Mutations in a nanobody directed at an Hpt domain-containing protein from Zooshikella

A helical proline, lying one turn from a glycine that leaves a shallow place on the surface, distinguished the site studied on the Hpt domain-containing protein of Zooshikella. The binder was a 112-residue nanobody (VHH), numbered sequentially along its chain rather than by an antibody convention. All structures and binding effects described here, however plausible, were computed and not measured.

Target sequence, possibly one domain of the protein: MEHIDLAALQELQEVMEDEYNQLVETFIRDSEQRIAAMDEALAEHDAEQMRELAHSLKGSCLNMFITPLAHLAREIENLARERQLEPISPLILGLQQEFKTVSRLLKETLTD

Starting nanobody sequence: EVQLVESGGGLVQAGGSLRLSCVASGIDFEEHYFAWYRQPPGNERDWVATIIDENTGYADSVKGRFTVSRDNAKNTLYLQMNSLEPEDTATYYCWDILIDIWGQGTLVTVSS

The two are predicted to dock like this:
């Protein structure tokens, strides 16, 4: 399965040059924080915060050509918009597992 | 071409059991995440169950009665439905969460 469109990411890497590593590291750090905050939003039943976190994660994933993770975030955003929090818990587990795979792949693209 | 095809729906009396199948093609099934949703007549789709690797989650309305499982060798997702009630009447859909692909649905009718 294609977790990241690596061809598109390679084009971004060529454009960004020396700044590419910082882009990846920022994406990973920010995404980790957003996913952790989703656990807190779910525990507090905060649908508006969940929607905002999912929306932001979706946008970041699309900008990095990470379509499966963006799809998960979009579904969480949609459910949170409708205040349907029950199905979000298993989707967060999927996010965490997919993000682990994505993070590993992104780190493999880093340059010295 | 990616396809998900549900089967196993039908007419069953209250208290009965059915097993639904969802056969996937065109994907590396073992690496994907799946959910079952259902759409009661005249209503929105409702979450039923999710399976991500070995982790499963269930809606409160089906917990203890429904079991989601997968057979990676057969590229098949299952939903075992026991102790069926008339309120379980719906079209049941399988969903590939990572690539956002839905099946065509299979109708389950539970008569009193």

In the starting model, the nanobody's CDR1, CDR2 and framework met the target between Glu86 and Gln97, including Pro90 and Gly94. Its CDR3 lay along the target helix running from Pro68 to Glu75 and also reached Met1, Leu91 and Glu98. Each variant carried one nanobody mutation, made in the best design so far and compared with it.

1. For isoleucine 52 to threonine, in CDR2, predicted binding deteriorated. Ile52 had rested on the target's Gly94, whereas the variant could not be placed reliably. Glycine has no side chain, so a smaller, more polar partner may have left this spot poorly filled.

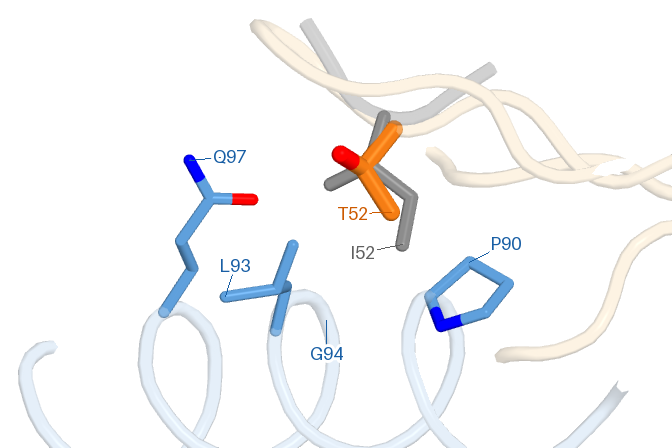
Isoleucine 52 to threonine near target Pro90, Leu93, Gly94 and Gln97, with the old side chain gray, the new one orange and target residues blue. Dashes in these pictures mark polar contacts in a single prediction; the text follows the consensus of the predictions, so the two can differ.

2. Modeling suggested that, on changing isoleucine 52 to glutamate, the nanobody lost affinity. No dependable binding arrangement emerged. A carboxylate is costly to remove from water, and the target's Gly94 offered no opposite charge in compensation.

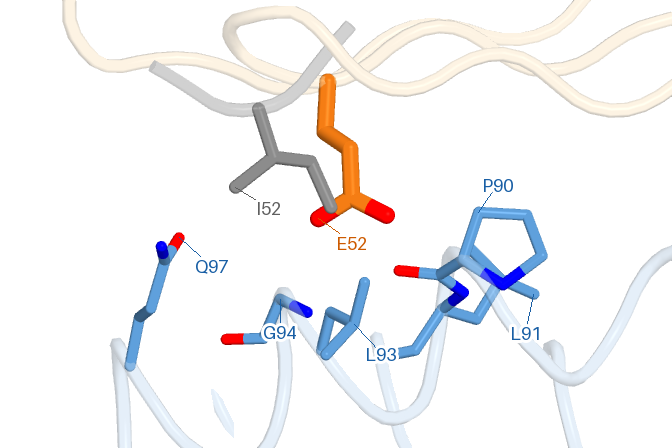
Isoleucine 52 to glutamate, with target Pro90, Leu91, Leu93, Gly94 and Gln97.

3. Following mutation of threonine 50 to serine, in CDR2, the nanobody was expected to bind less tightly. Thr50 had lain against the target's Pro90, and the variant's position was uncertain. Serine keeps the hydroxyl but lacks the methyl group, which may have helped cover the nonpolar proline ring.

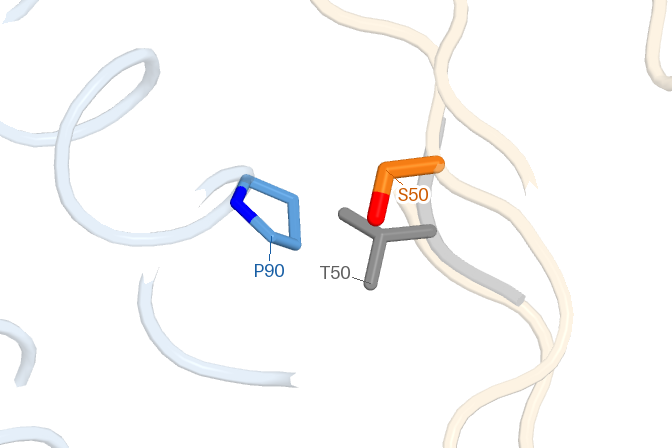
Threonine 50 to serine, with target Pro90.

4. With isoleucine 52 to leucine, computed binding weakened. The complex again had no well-defined geometry. Leucine matches isoleucine in size and nonpolar character but branches farther from the backbone, suggesting that the fit over the target's Gly94 depended on shape as well.

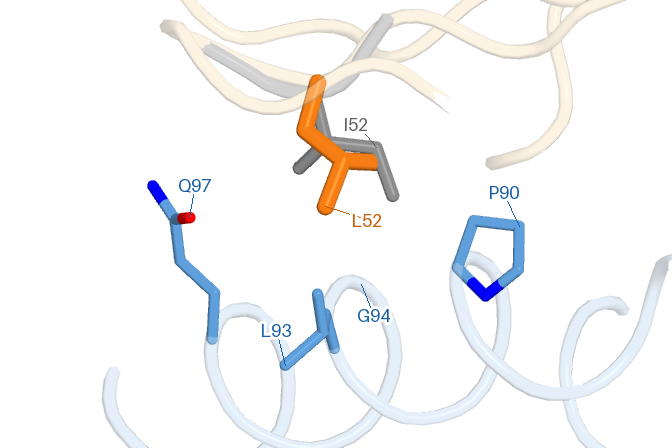
Isoleucine 52 to leucine, with target Pro90, Leu93, Gly94 and Gln97.

5. Modeling indicated that, on changing asparagine 55 to proline in CDR2, the nanobody gained affinity. Asn55 had only grazed the target's Leu93, and Pro55 made no lasting contact. Elsewhere, however, the nanobody's Tyr33 now met Gln97, its Ile52 met Leu93 and its Thr56 met Pro90. Proline restricts the backbone and may have held the loop in a better-fitting shape. The mutation was carried forward.

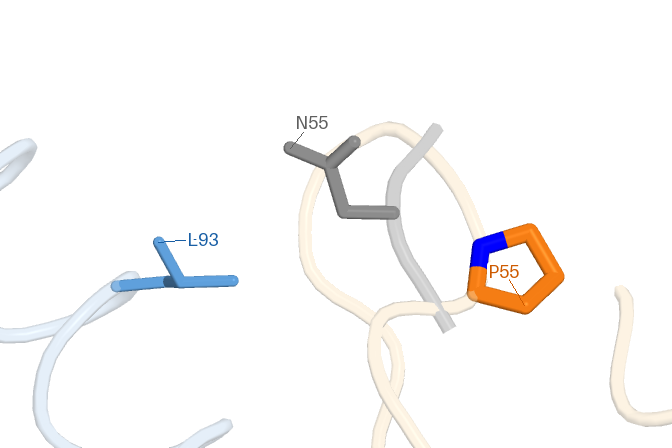
Asparagine 55 to proline, with target Leu93.

6. After mutation of tyrosine 33 to arginine, in CDR1, the nanobody was predicted to bind far less tightly. Tyr33 had covered the target's Gly94 and Gln97, and no reliable complex was obtained without it. A flexible, charged chain was probably a poor substitute for a flat ring lying on the helix.

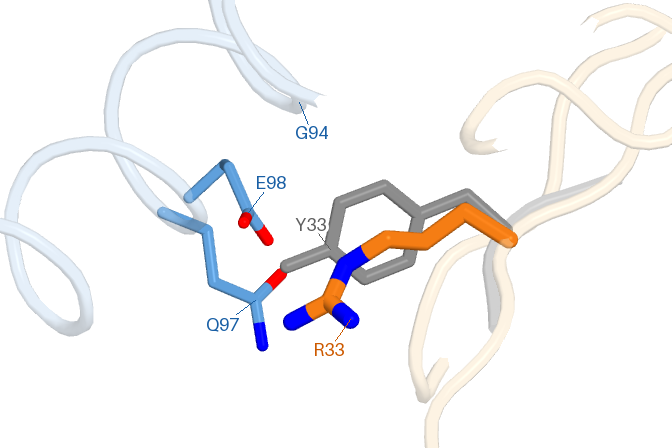
Tyrosine 33 to arginine, with target Gly94, Gln97 and Glu98.

7. For tyrosine 33 to asparagine, predicted binding deteriorated sharply. This variant also lacked a settled position. Asparagine can form hydrogen bonds but is much smaller, so the result pointed to a need for the ring's broad surface over the target's Gly94.

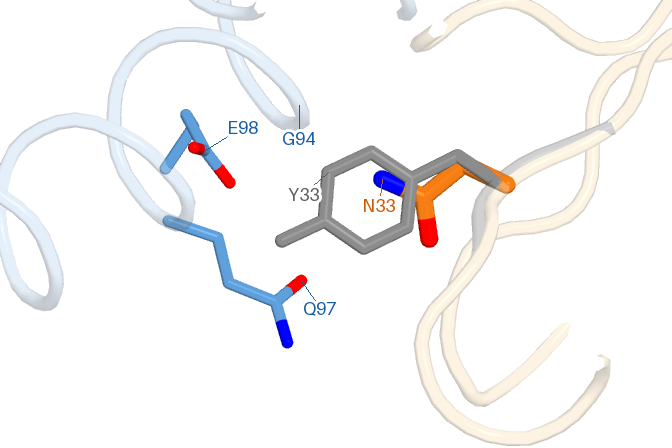
Tyrosine 33 to asparagine, with target Gly94, Gln97 and Glu98.

8. In the model, changing leucine 98 to phenylalanine, in CDR3, cost the nanobody affinity. Both side chains touched the target's Met1, Pro68, Leu72 and Glu98, and both residues made a backbone hydrogen bond to His71. The contacts thus did not explain the loss, although the larger, rigid ring may have fitted less comfortably.

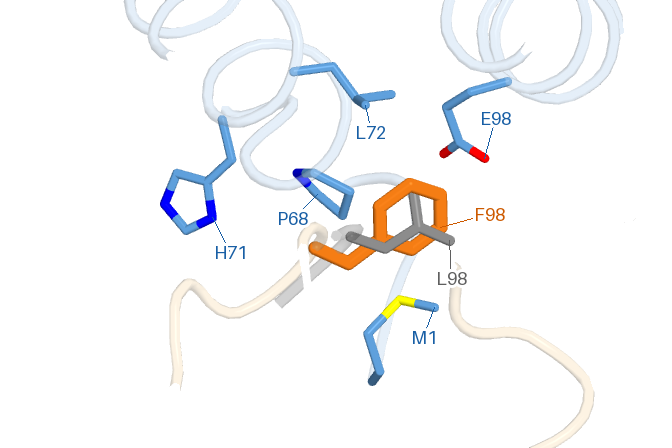
Leucine 98 to phenylalanine, with target Met1, Pro68, His71, Leu72 and Glu98.

9. Following mutation of threonine 56 to alanine, in CDR2, looser binding was expected. Thr56 had touched the target's Pro90 and Leu93, whereas Ala56 held no consistent contact, and the nanobody's Ile52 also lost Leu93. Shortening the side chain apparently uncovered part of this nonpolar patch.

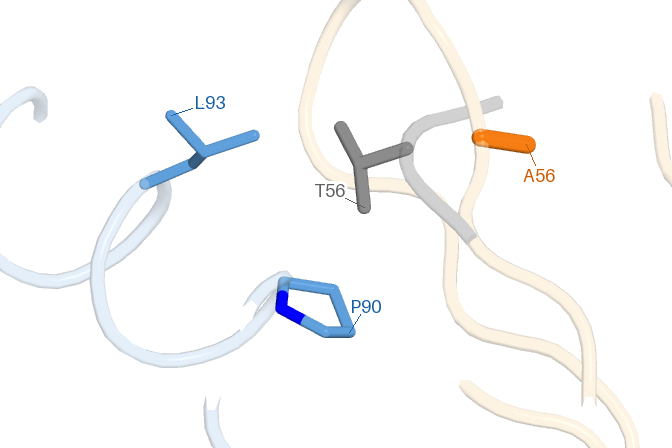
Threonine 56 to alanine, with target Pro90 and Leu93.

10. With leucine 98 to tyrosine, computed binding declined. Leu98 had nestled among the target's Met1, Pro68, Leu72 and Glu98, but the variant could not be positioned with confidence. Together with the phenylalanine result, this suggested a space better suited to an aliphatic side chain than to an aromatic ring.

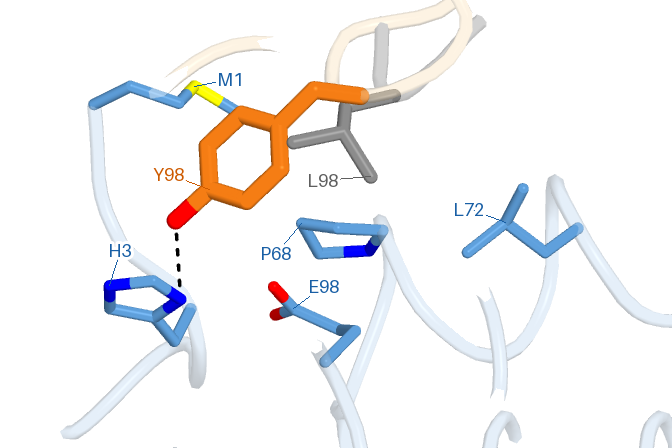
Leucine 98 to tyrosine, with target Met1, His3, Pro68, Leu72 and Glu98.

11. Modeling suggested that, on changing glycine 57 to phenylalanine in CDR2, the nanobody gained affinity. Gly57 had scarcely reached the target's Pro90, whereas Phe57 lay across Pro90 and Leu93, both of which the nanobody's Thr56 gave up. In addition, its Pro55 gained Leu93 and its Tyr33 formed a hydrogen bond to Gln97, while its Leu98 lost Pro68 and its Asp100 came near the like-charged Glu75. Burial of nonpolar surface under the ring plausibly outweighed these costs. Phe57 was kept alongside Pro55.

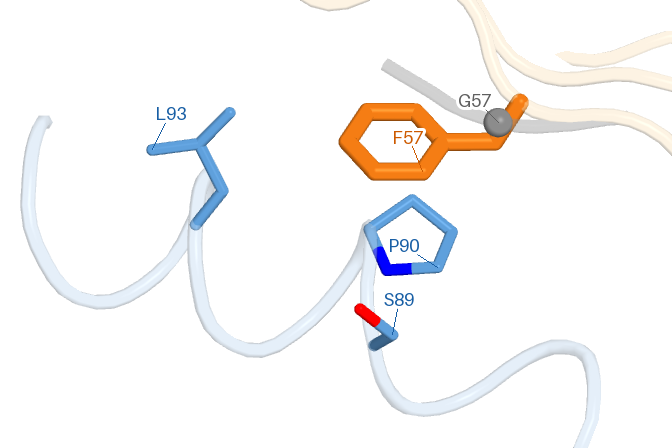
Glycine 57 to phenylalanine, with target Ser89, Pro90 and Leu93.

12. After mutation of tyrosine 33 to phenylalanine, the nanobody was predicted to bind about as tightly as the best design so far. Phe33 still covered the target's Gly94 but lacked the hydrogen bond to Gln97. Given the arginine and asparagine results, the ring appeared to matter more than the hydroxyl. Tyr33 remained in place.

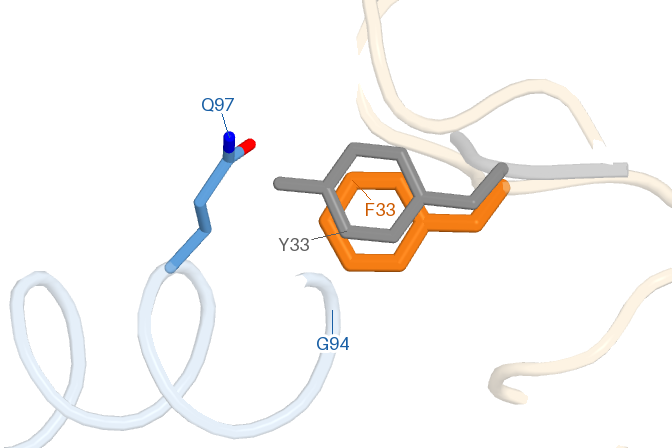
Tyrosine 33 to phenylalanine, with target Gly94 and Gln97.

13. For aspartate 100 to serine, in CDR3, predicted binding deteriorated. Both residues touched the target's His71, but the salt bridge to Arg74 became a hydrogen bond. The like-charge pairing with Glu75 disappeared, and the nanobody's Leu98 gained a backbone hydrogen bond to His71. Neither benefit seemed to repay the lost ion pair.

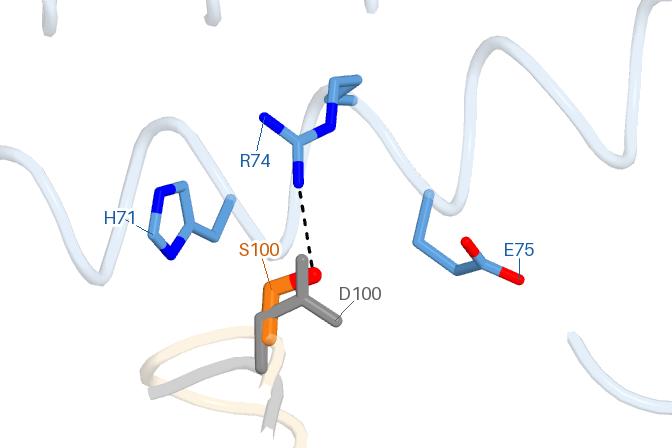
Aspartate 100 to serine, with target His71, Arg74 and Glu75.

14. Modeling indicated that, on changing isoleucine 52 to serine, the nanobody lost much of its affinity. Ile52 by then touched both Leu93 and Gly94 of the target, and the variant had no trustworthy placement. Small, polar serine presumably could not fill that space, consistent with the earlier preference for isoleucine's bulk and shape.

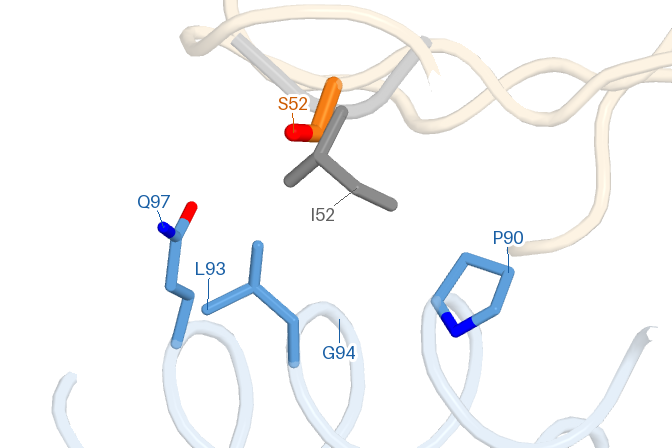
Isoleucine 52 to serine, with the variant laid onto the earlier design's pose beside target Pro90, Leu93, Gly94 and Gln97.

15. Following mutation of phenylalanine 57 to valine, weaker binding was expected. Val57 kept the target's Pro90 but not Leu93, which the nanobody's Pro55 also lost, although its Leu98 regained Pro68. Like glycine, valine was probably too short to span the patch that the ring had covered.

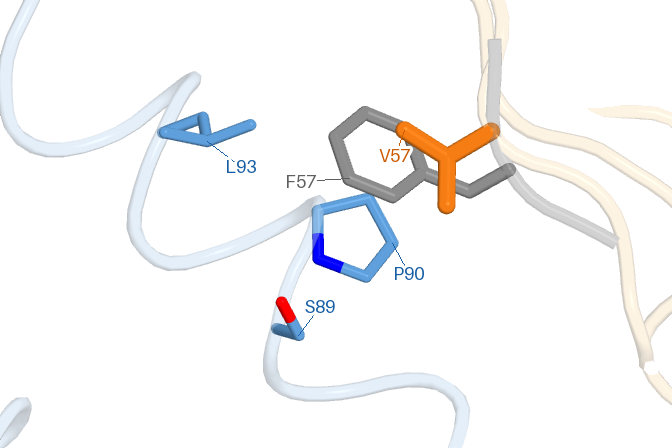
Phenylalanine 57 to valine, with target Ser89, Pro90 and Leu93.

16. With isoleucine 99 to arginine, in CDR3, computed binding improved. Ile99 had only brushed the target's Met1, whereas the longer Arg99 lay against it, and the nanobody's Asp100 no longer sat close to Glu75. No new salt bridge appeared, so the gain may have come from added packing and reduced repulsion. Arg99 was carried forward with Pro55 and Phe57.

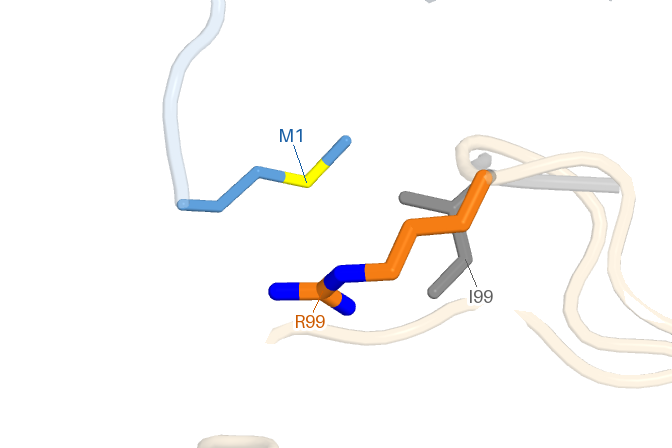
Isoleucine 99 to arginine, with target Met1.

17. In the model, changing glutamate 31 to aspartate, in CDR1, left affinity about the same. Glu31 had made no persistent contact, while Asp31 touched the target's Met1. The charge was unchanged, and this contact with the end of the chain apparently added little. Glu31 was retained.

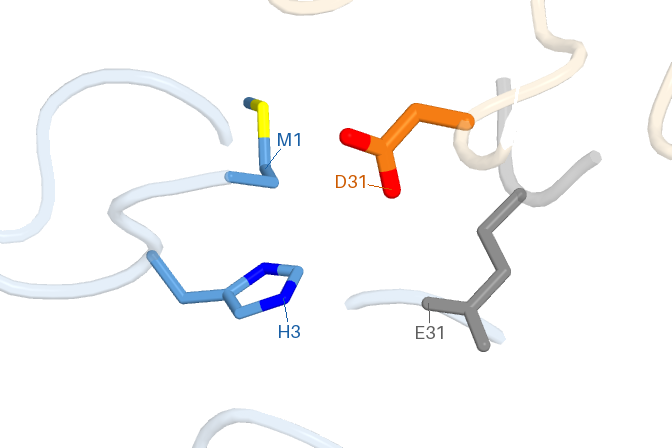
Glutamate 31 to aspartate, with target Met1 and His3.

18. Following mutation of aspartate 100 to serine, now beside Arg99, the nanobody was predicted to bind far less tightly. Ser100 still touched the target's His71 but made no bond to Arg74, and a new backbone hydrogen bond from the nanobody's Arg99 to His71 did not compensate. The loss may have exceeded that in variant 13 because nothing replaced the salt bridge and no repulsion from Glu75 remained to be relieved.

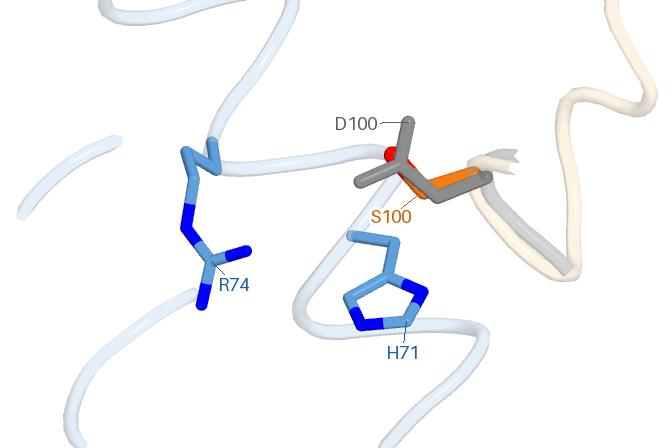
Aspartate 100 to serine, with target His71 and Arg74.

The best design overall was variant 16, which combined asparagine 55 to proline, glycine 57 to phenylalanine and isoleucine 99 to arginine. Its predicted binding was far better than that of the starting nanobody, although confidence in the modeled interface was only moderate.

Final nanobody sequence: EVQLVESGGGLVQAGGSLRLSCVASGIDFEEHYFAWYRQPPGNERDWVATIIDEPTFYADSVKGRFTVSRDNAKNTLYLQMNSLEPEDTATYYCWDILRDIWGQGTLVTVSS

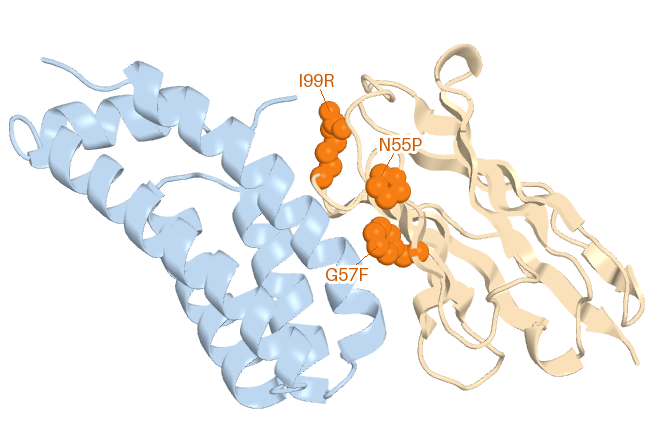
The final complex, with the target pale blue, the nanobody pale orange and the side chains that differ from the start as orange spheres.

The predictions favored close, largely nonpolar coverage of the target's Pro90, Leu93 and Gly94. On the nanobody, this meant an aromatic ring at position 33, threonine at 50, isoleucine at 52 and phenylalanine at 57, with proline at 55 probably shaping the loop. Threonine was preferred to alanine at 56, though only tested before Phe57 took over its contacts. In CDR3, the models favored leucine at 98 against the target's Met1, Pro68 and Leu72, arginine at 99 against Met1, and aspartate at 100 paired with Arg74. The nanobody's Trp47, Asp60, Trp95 and Ile97 also contacted the target but were never varied. The changes to avoid, according to the predictions, were smaller side chains over Pro90 and Leu93, polar or charged replacements for the ring or isoleucine over Gly94, leucine at 52, aromatic rings at 98 and removal of the negative charge facing Arg74.